Biochemist: The target is an ester cyclase from Ktedonobacterales: MLTEANKAVARDFYEAIKAYNEGDELALERVLAPSFVNHRPLAGQTPDIEGLKLPAFHQAFSQIHVTILDQIAEEDKVVDVTAWSLLHTGEFMGVPATGKRISYTEINVLRVVDGMVVERWGLPDEIHILQQLGIVSLQA

The starting design is a 71-residue minibinder: SLLEELRKAFEEAEKKMKEAKAKGEDLRNYYYQAQSFGLKRIIKAAKSPKEALEVVIEVAKLLKKLEEVFQ

Co-folded model of the target and the binder:
């Protein structure tokens, strides 16, 4: 029962990122505790709520869709296997908008206390984003 | 074991990153390859909550160690 409530909070986290991207400036604060810590911030992000608002990301991508592929909750933690879909509508890392829909997998571990997310460990498959935008290539 | 496979893969990635850095070459591809490898292993472990948490923590620790090479 508590684990099902925590799973729902985890779903709210992804919807809050989408809502923030769409202009709901307080969306993240409704899901994230003021003490929130992001343990694996992306380059340029601070390890807090403000880091998740990074303009370099939200100005480059729109129409964010997140699908939870698998979700496991135990005690106060939720592990999500997620598929992300982003529309590339602005400049990102020197690449002008391409109009491409970019997809990648991301693992998130979220700690939930009193219905709020207090900690996150995020592990995105960044290479898929960068390859789809032509920023990096893998060598065999 | 899964954890041993992760440690070996990340040690090899670290070696390649250090070699690339010493040559003035781009070391980012090795980091991103290791990240993707770790992600695939977490996904494989996601059917067991205890194992998934262990693997996530280990991958996060190994990635942090690789990130020190950028310094």

Where do they meet?

Structural biologist: Binder helices 2 and 3 lie across the target's strands, covering I72, V81, I107, V109 and L123 and reaching its charged R40, D125 and E126. All structures and outcomes here are computed predictions, untested by experiment.

Biochemist: How does the binder mutation P49V affect affinity?

Structural biologist: Predicted affinity increases. Proline, at the start of helix 3, touches target I72 and E74. Valine also reaches A73, K77 and V79, and its backbone hydrogen-bonds to E74. The wider contact and a backbone NH, which proline lacks, may both contribute. P49V is carried forward.

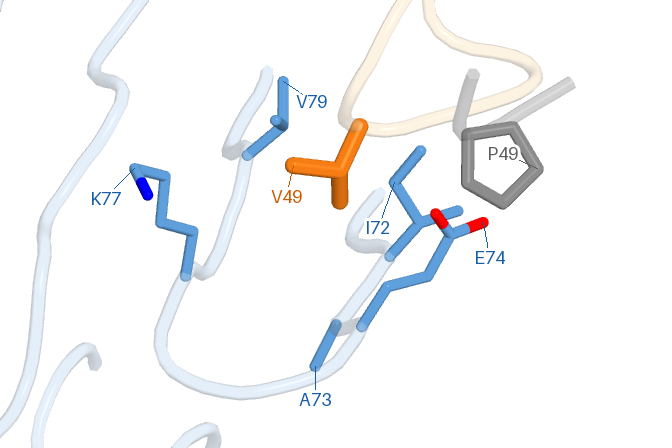
P49V beside target I72, A73, E74, K77 and V79, with the old side chain gray, the new one orange and target residues blue. In every panel, a dashed line is a polar contact in that particular model; the description keeps to bonds found in a majority of the models.

Biochemist: Does Y32L help, hurt or make no difference?

Structural biologist: It hurts predicted binding. On helix 2, leucine keeps tyrosine's contacts with target I127 and L130 but loses E126, and binder N29 loses its hydrogen bond to the target's S137 backbone. The ring probably covers this patch better.

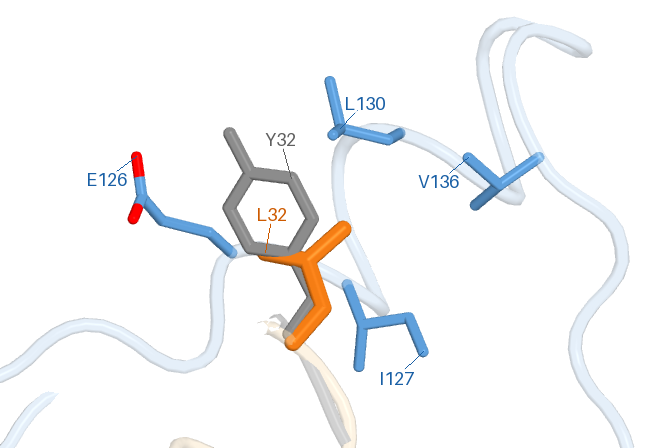
Y32L with target E126, I127, L130 and V136.

Biochemist: How does predicted affinity change with A52M?

Structural biologist: It falls. The helix 3 alanine rests against target V79, and methionine reaches I72 as well. Added contact doesn't explain the decline, though the longer chain may fit awkwardly.

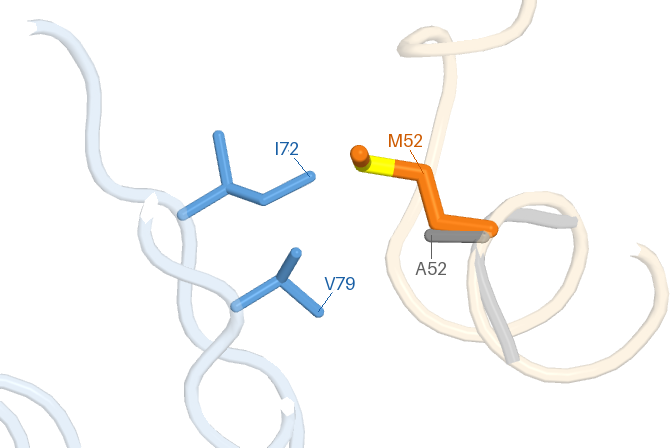
A52M beside target I72 and V79.

Biochemist: True or false: S36H weakens binding.

Structural biologist: False, binding is predicted to strengthen. Histidine preserves the helix 2 serine's hydrogen bond to target D125 and lays its ring against D125 and I127. Binder I42 also gains contact with target L123. Adding packing while keeping the bond seems to be the advantage, and S36H joins the running best.

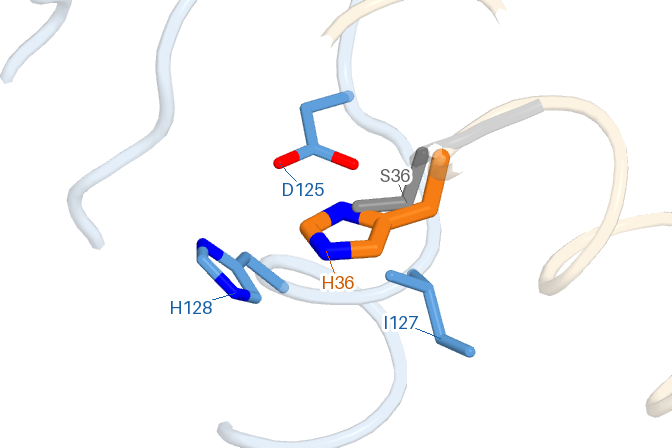
S36H with target D125, I127 and H128.

Biochemist: Does L39K retain less affinity than the running best?

Structural biologist: Yes, far less, as modelled. This helix 2 leucine nestles among target T105, I107, L123, P124 and D125. Lysine hydrogen-bonds to T105 and forms a salt bridge with D125, but leaves L123 and P124, while binder Q35 loses its bond to the target's E126 backbone. The new bonds probably cannot repay the cost of burying a charge.

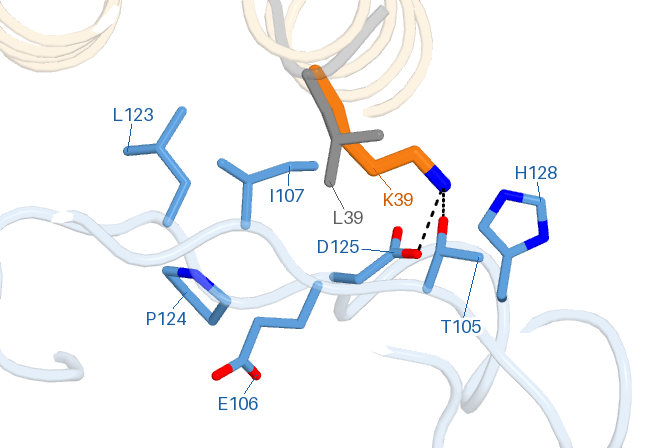
L39K among target T105, I107, L123, P124 and D125.

Biochemist: What effect does S48Y have?

Structural biologist: Computed affinity decreases sharply. Serine, in the loop before helix 3, only grazes target I72 and E74, and tyrosine just brushes I72. Binder V49 loses target K77, but these small changes don't account for so large a drop.

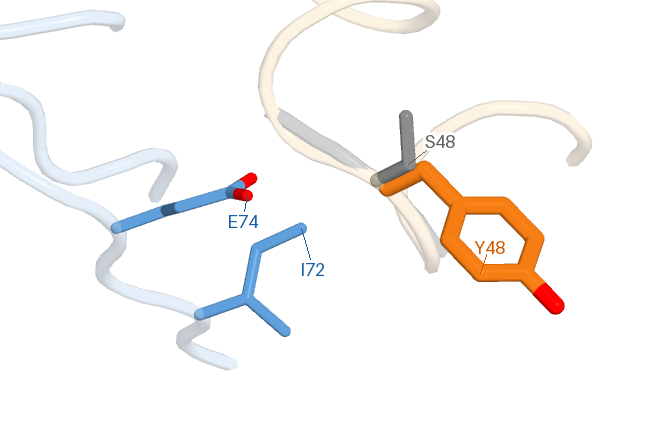
S48Y near target I72 and E74.

Biochemist: Is L39Q helpful, harmful or neutral?

Structural biologist: Very harmful to predicted binding. Glutamine hydrogen-bonds to the target backbone at T105 and L123 but gives up leucine's packing against L123 and P124. Since an uncharged replacement also suffers, the site appears to prefer a hydrophobic side chain.

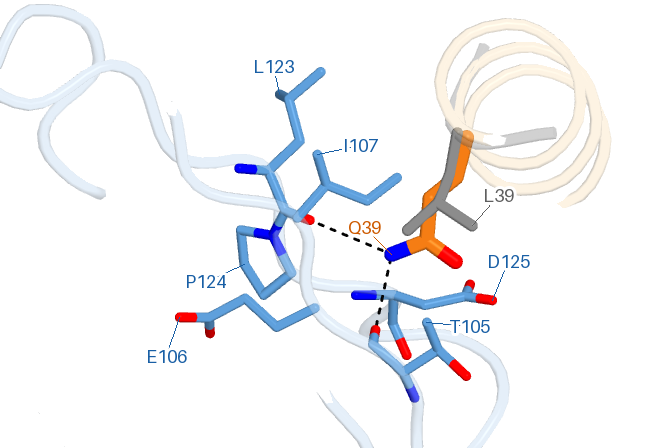
L39Q among target T105, I107, L123, P124 and D125.

Biochemist: What happens to predicted affinity with V49A?

Structural biologist: It falls. Alanine still meets target I72 and E74 but loses A73, K77 and V79. It has a backbone NH too, so valine's advantage here likely comes from its branched side chain.

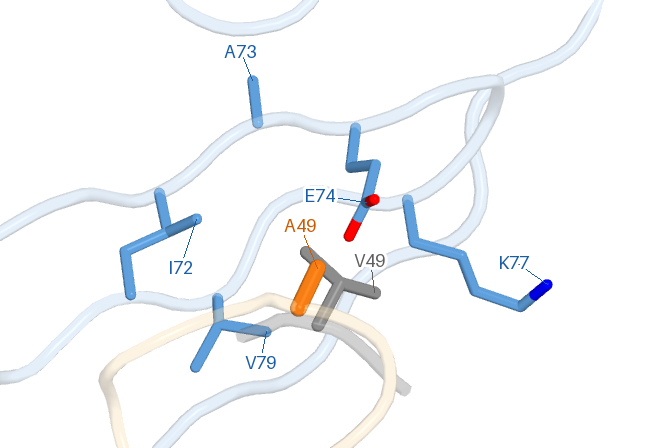
V49A beside target I72, A73, E74, K77 and V79.

Biochemist: True or false: I43E makes a weaker binder.

Structural biologist: True, it is expected to be much weaker. The helix 2 isoleucine presses against target I107, whereas glutamate only skims V81, T105 and I107. That largely nonpolar surface presumably offers a carboxylate little in exchange for lost water.

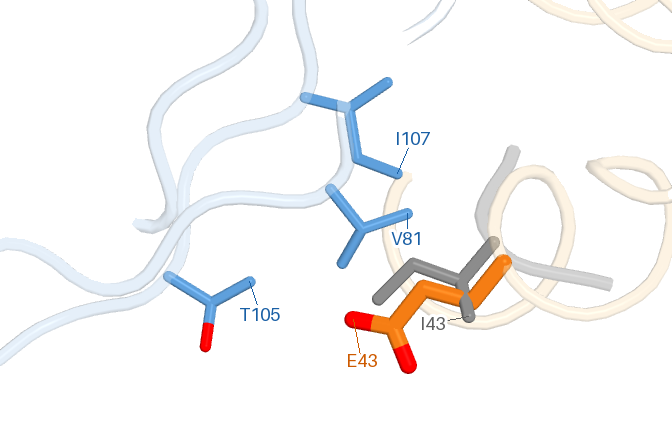
I43E with target V81, T105 and I107.

Biochemist: Does I43L hold less affinity than the running best?

Structural biologist: Yes, it is predicted to hold less. Leucine keeps target I107 and adds V81, so the contacts give no clear reason. The penalty is milder than with glutamate, suggesting that hydrophobicity matters and isoleucine's shape adds something further.

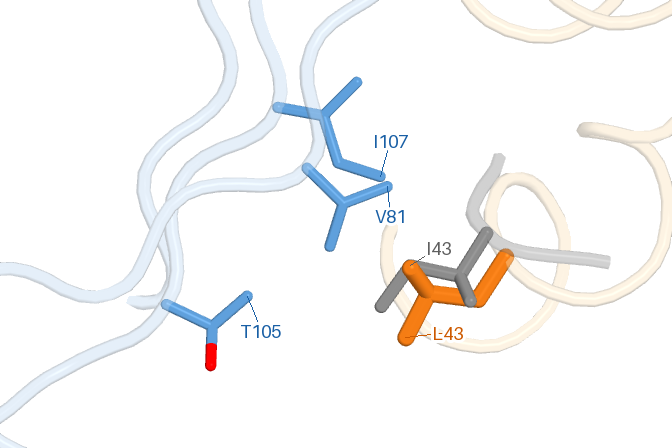
I43L with target V81, T105 and I107.

Biochemist: How does Q35L affect affinity?

Structural biologist: Predicted affinity decreases greatly. From helix 2, glutamine touches target L123 and hydrogen-bonds to both the backbone and side chain of E126. Leucine still touches E126 but can make neither bond, and contacts shift elsewhere. Those bonds probably help position the helix.

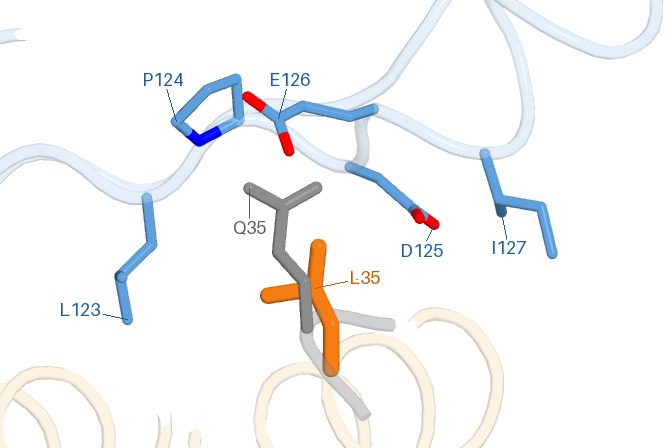
Q35L beside target L123, P124, D125, E126 and I127.

Biochemist: Would you rate I57F as helping, hurting or neutral?

Structural biologist: It hurts modelled binding badly. On helix 3, isoleucine hardly reaches target W121, while phenylalanine settles against it. However, binder Q35, L39 and I42 all lose target L123, so the ring may disturb how the neighboring helix sits.

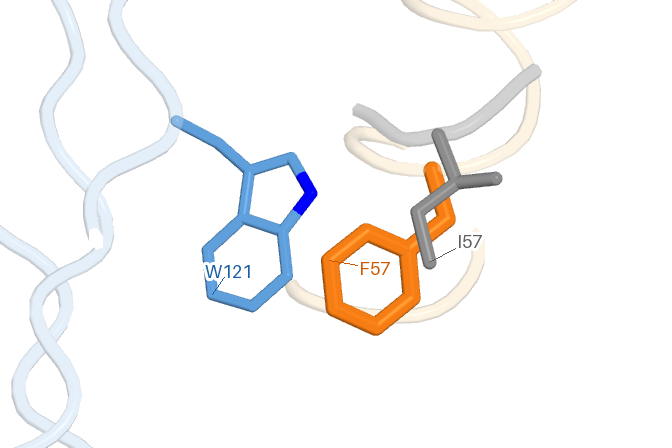
I57F beside target W121.

Biochemist: Describe the change in predicted affinity with H36R.

Structural biologist: It falls. Arginine forms a salt bridge with target D125 and still touches I127, but lacks histidine's packing against D125. Binder L39 and A60 also lose target T105 and R40, respectively. A compact ring seems to fit better than a long, charged chain.

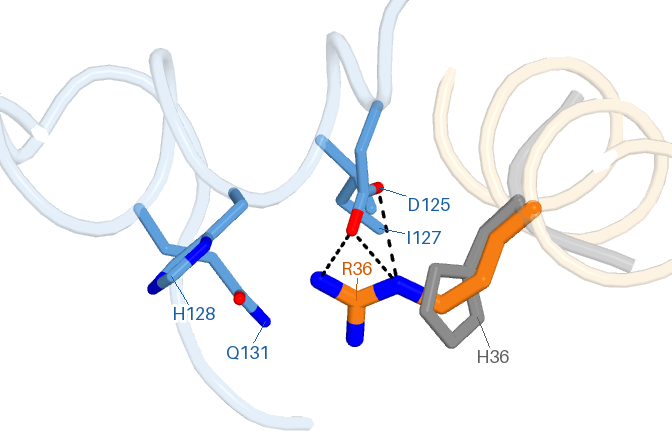
H36R with target D125, I127, H128 and Q131.

Biochemist: True or false: L53I weakens binding.

Structural biologist: False, predicted binding barely shifts. Either side chain on helix 3 contacts target K77 and V109, with isoleucine trading W121 for V79. Gains and losses here and nearby apparently cancel, and the running best keeps leucine.

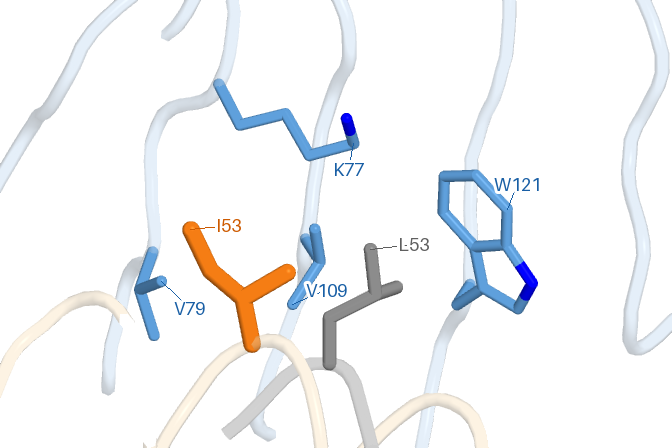
L53I among target K77, V79, V109 and W121.

Biochemist: Does the L63W variant retain less affinity?

Structural biologist: Yes, much less, by prediction. The helix 3 leucine lies against target R40, while tryptophan meets L123 instead. Binder Y31 loses its hydrogen bond to target R40, and binder Y32 and Q35 lose some packing. The bulky ring may unsettle that arrangement.

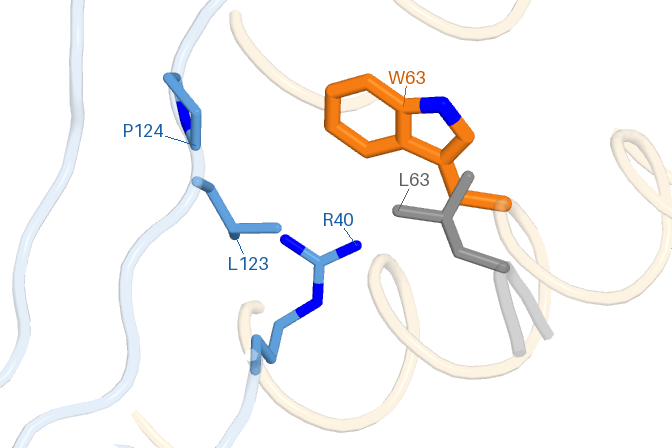
L63W with target R40, L123 and P124.

Biochemist: What does L39E do to affinity?

Structural biologist: Computed affinity decreases steeply. Glutamate keeps most of leucine's contacts and hydrogen-bonds to target T105, but loses P124 and brings a negative charge close to D125. Repulsion probably compounds the cost of burying a polar group, the likely problem with lysine and glutamine too.

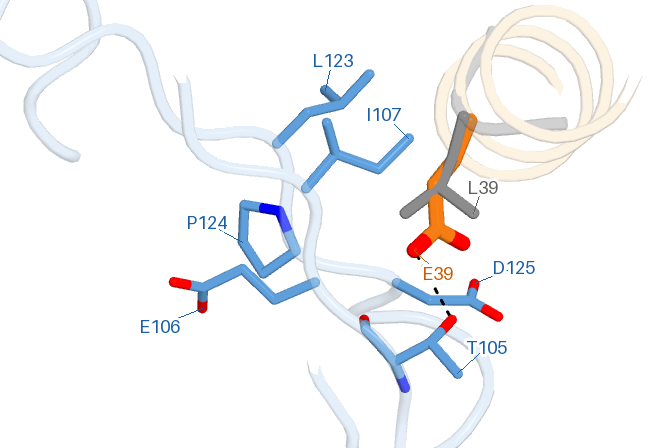
L39E among target T105, I107, L123, P124 and D125.

Biochemist: Does A60Y help, hurt or leave binding unchanged?

Structural biologist: It helps predicted binding. Alanine on helix 3 touches only target R40. Tyrosine spans H39, R40 and W121 and hydrogen-bonds to the G122 backbone. That appears to outweigh the contacts binder I42 and I43 lose with target L123 and I107, respectively. A60Y is kept.

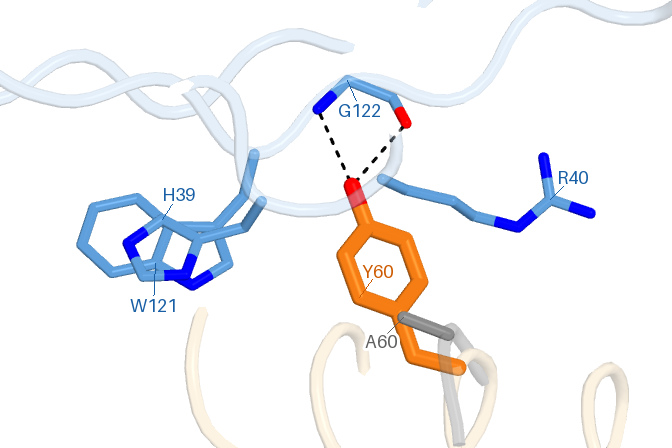
A60Y beside target H39, R40, W121 and G122.

Biochemist: How does predicted affinity respond to K64D?

Structural biologist: It holds steady. The helix 3 lysine has no persistent target contact, while aspartate forms a salt bridge with target R40. Such pairs often yield little when water competes, which may apply in this trial. Lysine stays.

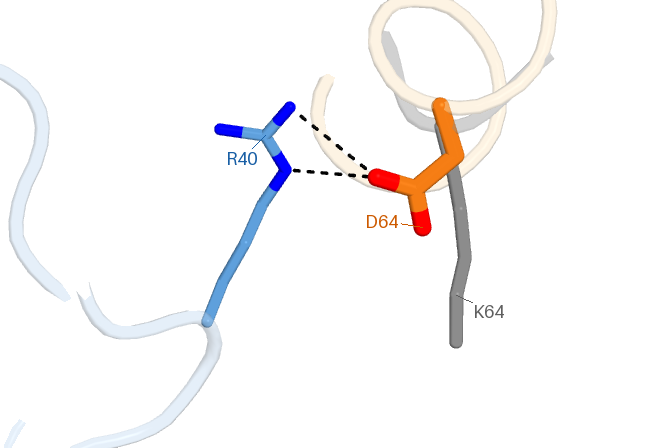
K64D beside target R40.

Biochemist: Which design is best overall?

Structural biologist: The one combining P49V, S36H and A60Y, predicted to bind far better than the start, with a confidently modelled interface: SLLEELRKAFEEAEKKMKEAKAKGEDLRNYYYQAQHFGLKRIIKAAKSVKEALEVVIEVYKLLKKLEEVFQ

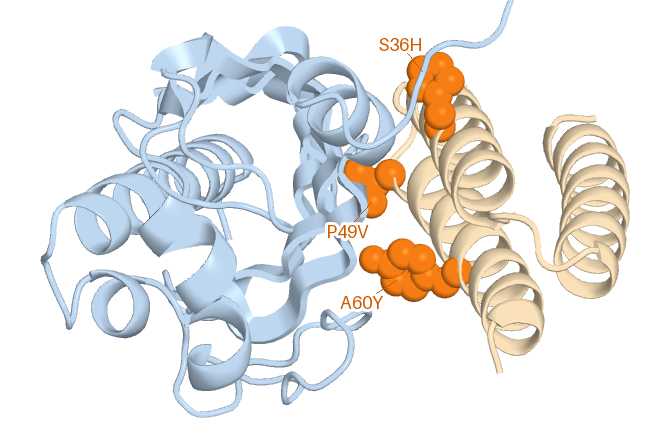
The final complex, with the target pale blue, the binder pale orange and the side chains changed by P49V, S36H and A60Y as orange spheres.

Biochemist: So what does this target want from a binder?

Structural biologist: The predictions favor well-fitted hydrophobic side chains over the target's strands: binder L39, I43 and V49, a small A52, and either leucine or isoleucine at 53. Around these, they favor residues that both pack and hydrogen-bond: binder Q35 with target E126, binder H36 with target D125, and binder Y60 against target W121 and the G122 backbone. The binder's aromatic Y32 covers target I127 and L130.

They disfavor polar or charged replacements at binder position 39, glutamate at 43, removing the hydrogen bonds at 35, and large aromatics at 48, 57 or 63. A new salt bridge or an extra contact is not enough in itself: predicted binding improves when a side chain extends its packing while keeping the contacts that position already makes.